# Recognition of a DUF1840 family protein by a minibinder

A phenylalanine, set beside a proline in a helix, stands out at the site considered here on a DUF1840 family protein from Gammaproteobacteria. Strands and a glutamate-bearing loop lie nearby. All structures and binding outcomes below are computed, and none has been measured.

Target: MITFTTPSWSALSYLQQSGEQMLQMMNCNTQTYMADSAQTIKKSTGIIPAEDVATAIALLQQRSRLADEVQQQQDDMQHELAELPAELQEEPLPSASTRAFPLLELLQAAHNAQEPVIWQHST

Starting binder, 65 residues: SDEVRNLIYILIYDLSPAQARRLLRELAERYGVEPREFVREAMRAVRRRDREMLLRVLQKYVFGQ

A model of the two together, with the target as the first chain:
Amino acid sequence: MITFTTPSWSALSYLQQSGEQMLQMMNCNTQTYMADSAQTIKKSTGIIPAEDVATAIALLQQRSRLADEVQQQQDDMQHELAELPAELQEEPLPSASTRAFPLLELLQAAHNAQEPVIWQHST
Amino acid sequence: SDEVRNLIYILIYDLSPAQARRLLRELAERYGVEPREFVREAMRAVRRRDREMLLRVLQKYVFGQ
């Protein structure tokens, strides 16, 4: 799981895949280069500085809406090719905007309080 | 609590309805709750994305408040 925290809001946890998607949409640096071993490793934690929170909000909104549009276009194409009964189609995952919504609440609280946001892997 | 609030967010925002139903059945088994009515009421809240309703269902069946 990936957990987001800021002092003025309750901690928010995502399942690993969704949390990683949130980090990617906000352009969070999830990797660090280990010069000693010439390897790139996955960071276990990171920070969105208070001055970057407004940008993270804008990116998350923009990219989650774009992901929704891409998903809708794919669903429309599958529906046009739908030779299967509706009961055989899997229920869709929540849209990117739906999954982003609680994080936008946390980011907005952090922005209003001029606070950073910490993200970390949790079990 | 933060644990219950996070559970509500995962069920509503981070899982498909099928996945949410499976998690709710696992919760019922873990806490010794008869699953049929609990899952039905909880899934109604999940599909409406009604956090307060889901909290009330969890309190009614699982957390005893």
């Amino acid at each position: 799981m990936i957990t987001f925290t800021t002092p003025s809001w309750s901690a928010l946890s995502y399942l690993q895949q969704s949390g990683e998607q949130m980090l990617q949409m906000m352009n969070c640096n999830t990797q660090t280069y280990m010069a000693d071993s010439a390897q790139t490793i996955k960071k276990s934690t990171g920070i969105i500085p208070a001055e970057d929170v407004a940008t993270a909000i804008a990116l998350l909104q923009q990219r989650s809406r774009l992901a929704d549009e891409v998903q809708q276009q794919q669903d429309d194409m599958q529906h046009e090719l739908a030779e299967l009964p509706a009961e055989l189609q899997e229920e869709p995952l929540p849209s990117a905007s739906t999954r982003a919504f609680p994080l936008l609440e946390l980011l907005q609280a952090a922005h209003n309080a001029q606070e950073p946001v910490i993200w970390q892997h949790s079990t | 609590s933060d644990e219950v609030r996070n559970l509500i967010y995962i069920l509503i925002y981070d899982l498909s309805p099928a996945q949410a139903r499976r998690l709710l059945r696992e919760l019922a088994e873990r806490y010794g709750v008869e699953p049929r009515e609990f899952v039905r009421e909880a899934m109604r809240a999940v599909r409406r994305r009604d956090r307060e309703m889901l909290l009330r269902v969890l309190q009614k069946y699982v957390f005893g408040q």

Each mutant is made from, and compared with, the best design so far, called the reference. Replacements are always in the binder.

## 1. L15→W/A18→Y/R51→I

The starting binder has no reliable pose, so loop residue L15 and helical A18 and R51 have no assignable partners. With these replacements, predicted affinity is lower. The mutant also lacks a dependable pose, leaving no contacts to explain the decline.

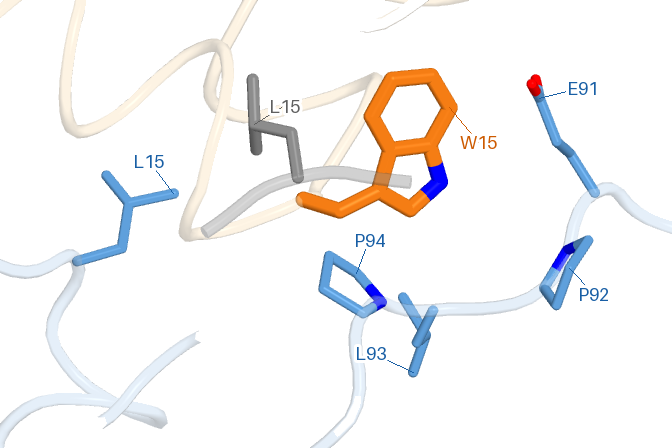
L15→W near target L15 and E91 to P94, with the old side chain gray, the new one orange and target residues blue. Only one of the repeated predictions is pictured each time, with dashes for its possible hydrogen bonds; the text follows the consensus of the predictions, so the two can differ.

## 2. S16→R

Loop residue S16 likewise has no known partner. Its replacement is expected to enhance affinity greatly, and the mutant becomes the reference. R16 forms a salt bridge with target E90, hydrogen-bonds to the E91 backbone and lies against E90, P92 and L93. A long, positive side chain plausibly anchors the binder on this acidic loop.

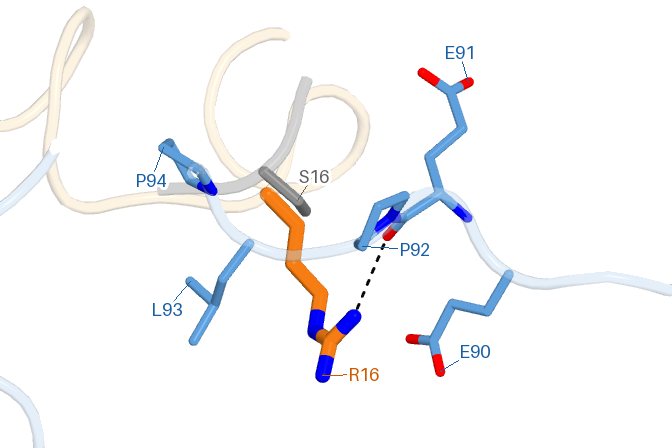
S16→R beside target E90 to P94.

## 3. Y9→N/I10→L

In the binder's first helix, Y9 rests on target L12 and P102, while I10 grazes M1 and S13. Predicted affinity is much higher, and both replacements are carried forward. N9 keeps the tyrosine's partners, and L10 reaches target L15. Binder N6 gains a hydrogen bond to the target's S13 backbone, and binder D2 takes over from R5 in packing against target S10. The helix may sit better along the strand, though neither replacement can be credited alone.

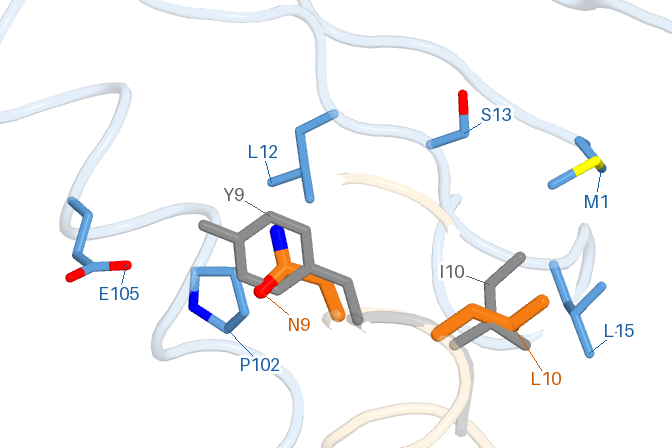
Y9→N/I10→L with target M1, L12, S13, L15 and P102.

## 4. Y13→L/D14→T/R51→K

Binder Y13 lies against target T98, F101 and P102. Binder D14 touches target L15 and hydrogen-bonds to its backbone and to S18, while R51, in the fourth helix, pairs with target E105. The replacements are expected to reduce affinity sharply. No reliable pose remains, and with three interactions altered together, the cause is unresolved.

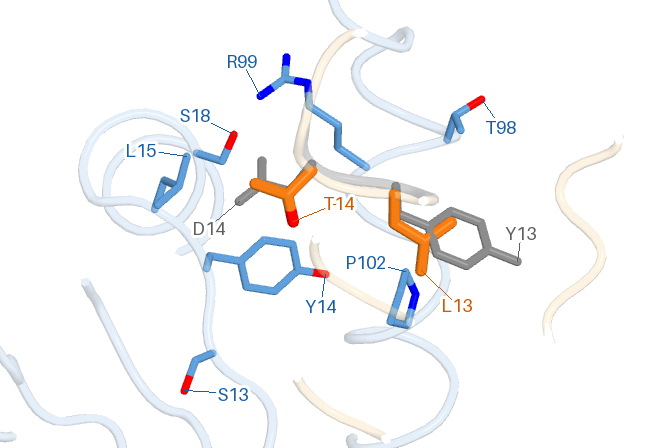
Y13→L/D14→T, laid onto the earlier design's pose, near target L15, S18, T98 and P102.

## 5. Y13→L

Here only the tyrosine facing target T98, F101 and P102 changes. Predicted affinity is far lower, and the pose again becomes uncertain. Leucine is hydrophobic but lacks the broad, flat face that probably suits this patch. This replacement alone could account for the previous result.

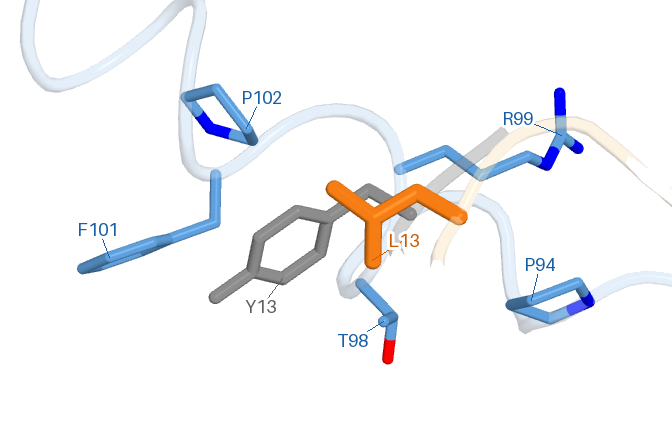
Y13→L opposite target T98, F101 and P102.

## 6. R5→N/L10→M/R47→Y

Binder R5 hydrogen-bonds to target S10, L10 contacts target L15, and R47, in the third helix, forms a salt bridge with target E91. The mutant has lower predicted affinity. N5 only brushes S10, M10 only brushes target M1, and Y47 offers E91 a neutral hydrogen bond. New contacts from binder L15 to target L15 and binder R21 to E91 apparently fail to compensate.

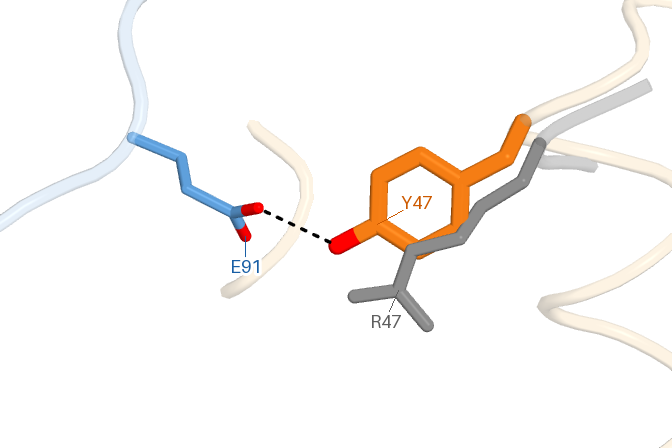
R47→Y beside target E91.

## 7. N6→E/N9→Y

Both asparagines touch target L12; N6 also bonds to the S13 backbone, and N9 meets P102. Replacing them is expected to reduce affinity. E6 scarcely reaches S13, and Y9 keeps only L12, although binder R21 gains a salt bridge with E91. Glutamate cannot donate a side-chain hydrogen bond as asparagine can, which may matter beside a strand, but the tyrosine could share responsibility.

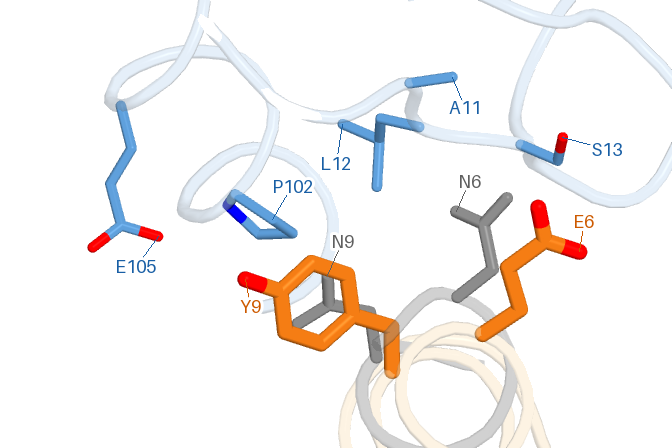
N6→E/N9→Y near target L12, S13 and P102.

## 8. D14→Y/R16→L

Binder D14 bonds to target L15 and S18, and R16 grips the loop from E90 to L93. Predicted affinity falls steeply, and the model finds no dependable pose. Removing polar anchors from two parts of the site at once is a likely cause.

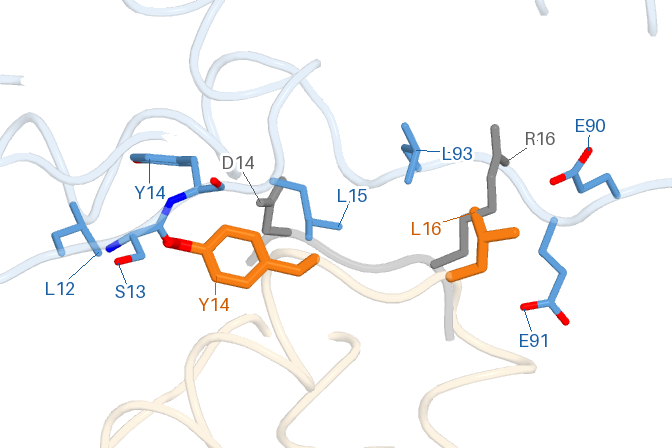
D14→Y/R16→L with target S13 to L15, E90, E91 and L93.

## 9. A18→S

A18, in the binder's second helix, has no lasting target contact. Predicted affinity is essentially unchanged, so the reference stays. The new serine makes a backbone hydrogen bond to target E91, which seems to add little.

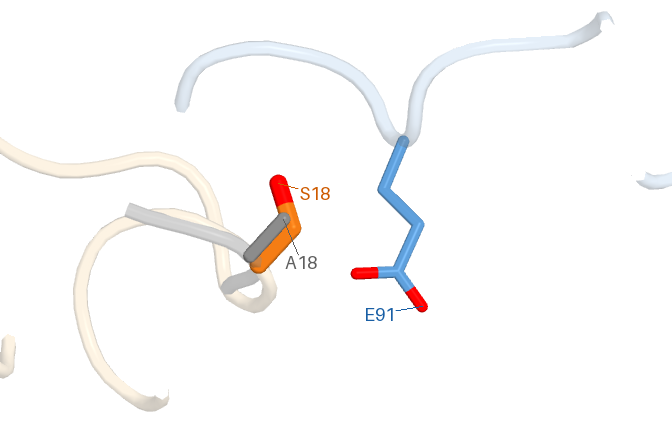
A18→S near target E91.

## 10. R47→P

Binder R47 supplies a salt bridge to target E91. Proline here is expected to reduce affinity severely, and no reliable pose survives. Besides removing the charge, it lacks the backbone NH that a helix needs, so distortion of the binder may contribute.

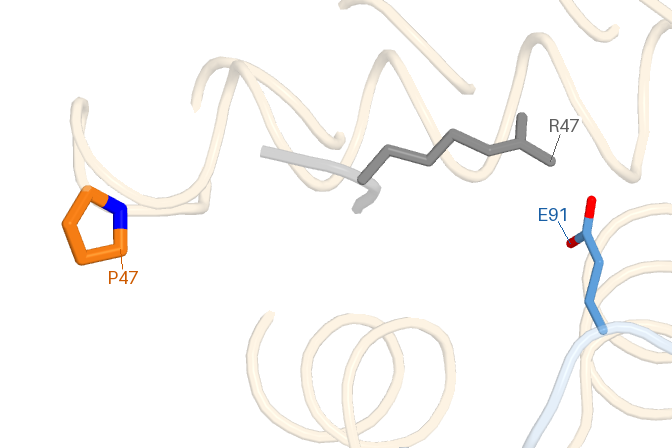
R47→P, laid onto the earlier design's pose, near target E91.

## 11. Y13→F/R16→S

Binder Y13 covers target T98, F101 and P102, while R16 holds the acidic loop, including its salt bridge to E90. Predicted affinity is lower. F13 retains all three partners, whereas S16 touches only L93. The shortened side chain is the likelier cause, despite added contacts from binder N6, L15 and A18.

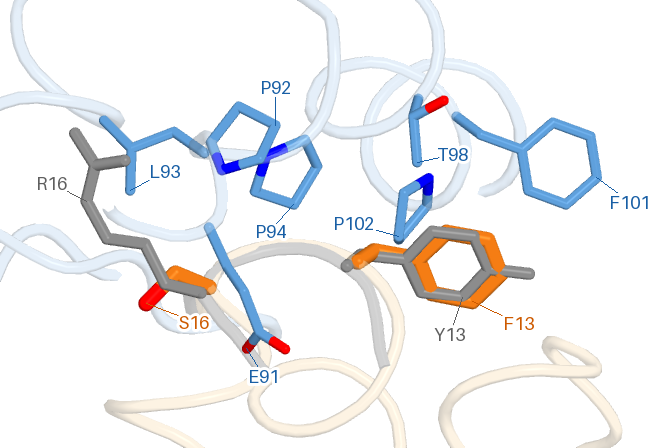
Y13→F/R16→S with target E91 to P94, T98, F101 and P102.

## 12. L10→I/D14→L

Binder L10 and D14 both contact target L15, with D14 bonding to its backbone and to S18. The pair of replacements gives much lower predicted affinity. I10 just skims target S13, and L14 settles against target Y14 and R99. That nonpolar contact appears a poor exchange for the lost hydrogen bonds.

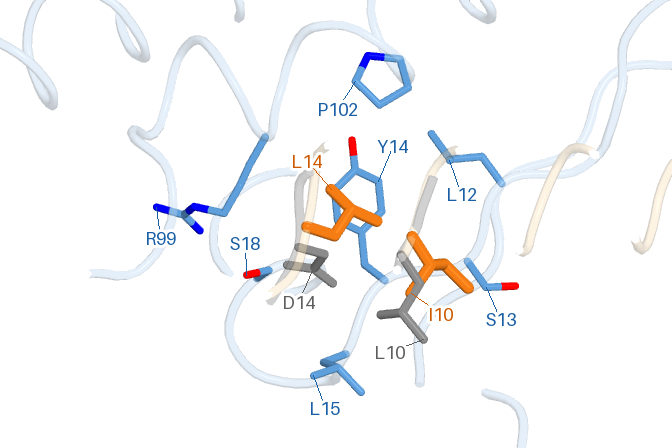
L10→I/D14→L near target S13, Y14, L15, S18 and R99.

## 13. L10→I/D14→Q/L15→M

Binder L10 and D14 engage target L15 as before, while binder L15 lightly touches target L15, L93 and P94. This combination is expected to enhance affinity and becomes the reference. Q14 hydrogen-bonds to the backbone of target S13 and L15 and rests on Y14; I10 and M15 both pack against target L15. Glutamine's amide, both donor and acceptor, plausibly suits the exposed backbone. The previous mutant also carries I10, so the difference between the two lies at positions 14 and 15.

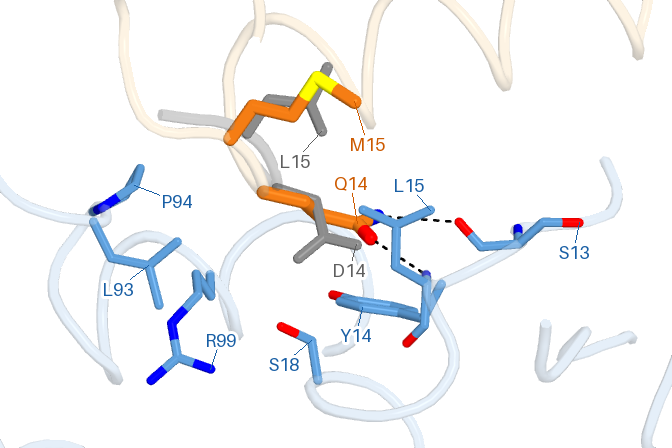
D14→Q/L15→M with target S13 to L15, L93 and P94.

## 14. N6→L/I12→M/R16→E

Binder N6 hydrogen-bonds to target S13, and I12 grazes P94. R16 now holds E90 to L93 through packing and a backbone bond, without the salt bridge. Predicted affinity drops heavily. L6 touches S13 without hydrogen bonding, M12 stays marginal, and E16 puts a negative charge near E90. Binder N9 and M15 also lose contacts. Repulsion and lost hydrogen bonds probably both contribute.

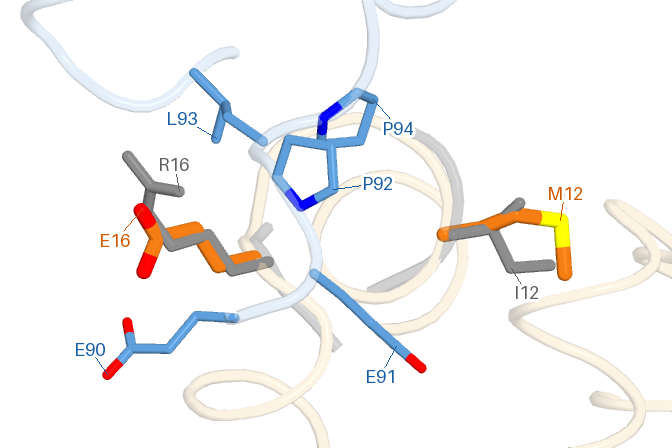
I12→M/R16→E beside target E90 to P94.

## 15. Y13→F

The tyrosine on target T98, F101 and P102 loses only its hydroxyl. Predicted affinity holds about level, and the reference is kept. F13 meets the same residues. Together with the leucine mutant, this suggests that the ring is what matters.

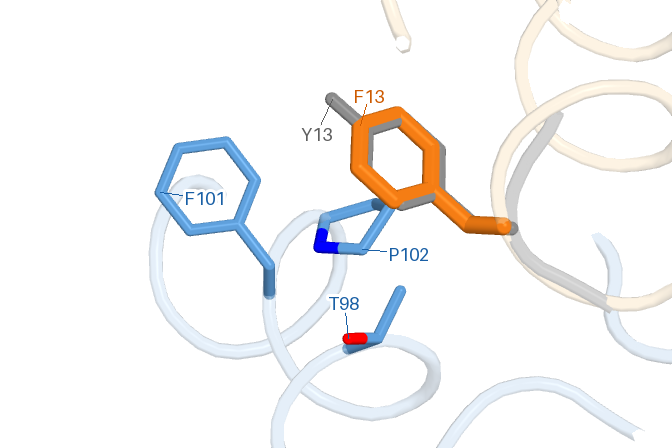
Y13→F opposite target T98, F101 and P102.

## 16. Q14→L/R16→L

Binder Q14 bonds to the backbone of target S13 and L15, and R16 to that of E91. The two leucines are expected to reduce affinity greatly. L14 contacts target Y14 and R99, and L16 contacts P92 to P94, but neither side chain can hydrogen-bond. Binder I10, M15 and P17 lose their packing, while Q19 gains a bond to the target's P92 backbone. Hydrophobic bulk seems unable to replace the polar anchors.

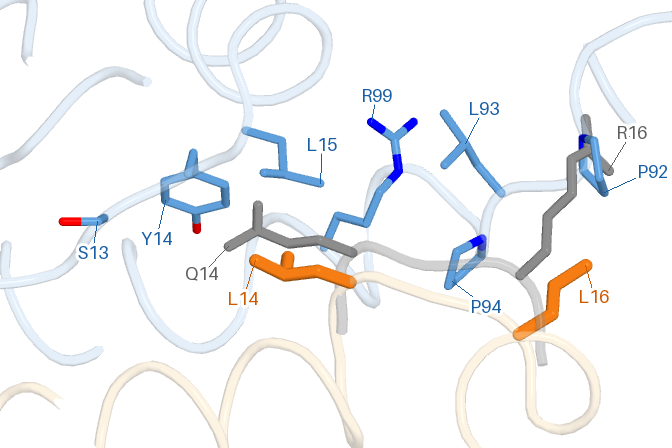
Q14→L/R16→L with target S13 to L15, P92 to P94 and R99.

## 17. Y13→F/R16→S

The replacements of mutant 11 recur on the present reference, where Y13 covers target T98, F101 and P102 and R16 lines the acidic loop. Predicted affinity is about the same, and neither is adopted. F13 keeps its partners, S16 touches only L93, and binder A18 gains a backbone bond to E91. Arginine may matter less here because it already lacks the E90 salt bridge, or because Q14 and M15 help hold the pose.

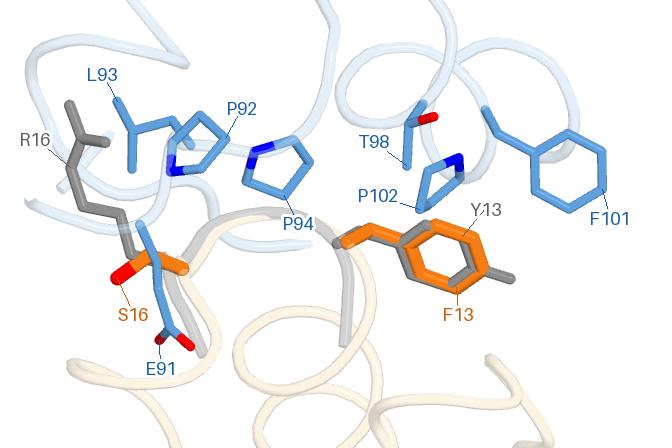
Y13→F/R16→S near target E91 to P94, T98, F101 and P102.

## What the target asks of a binder

The best design is mutant 13, with a confidently modelled interface and far higher predicted affinity than the start. Its net replacements are Y9→N/D14→Q/L15→M/S16→R.

Final sequence: SDEVRNLINILIYQMRPAQARRLLRELAERYGVEPREFVREAMRAVRRRDREMLLRVLQKYVFGQ

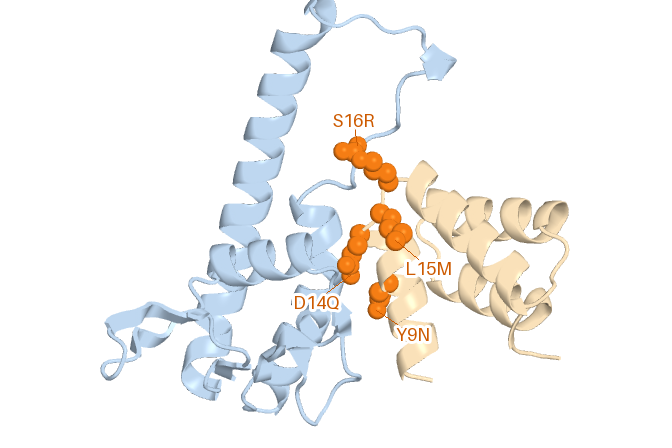
The final complex, target pale blue and binder pale orange, with side chains that differ from the start as orange spheres.

The predictions favor an aromatic ring, tyrosine or phenylalanine, at binder position 13, against target T98, F101 and P102. Along the target's L12 to L15 stretch, they favor amides at binder positions 6, 9 and 14 and nonpolar side chains at 10 and 15, although these preferences come from combined replacements. Arginine at binder position 16 suits the acidic loop, with serine tolerated in the later background. Binder R47 and R51 complement target E91 and E105.

The predictions disfavor leucine at binder position 13 and proline at 47. Less directly, they argue against a negative charge near target E90 and against trading hydrogen bonds at binder positions 6, 14 and 16 for hydrophobic contact.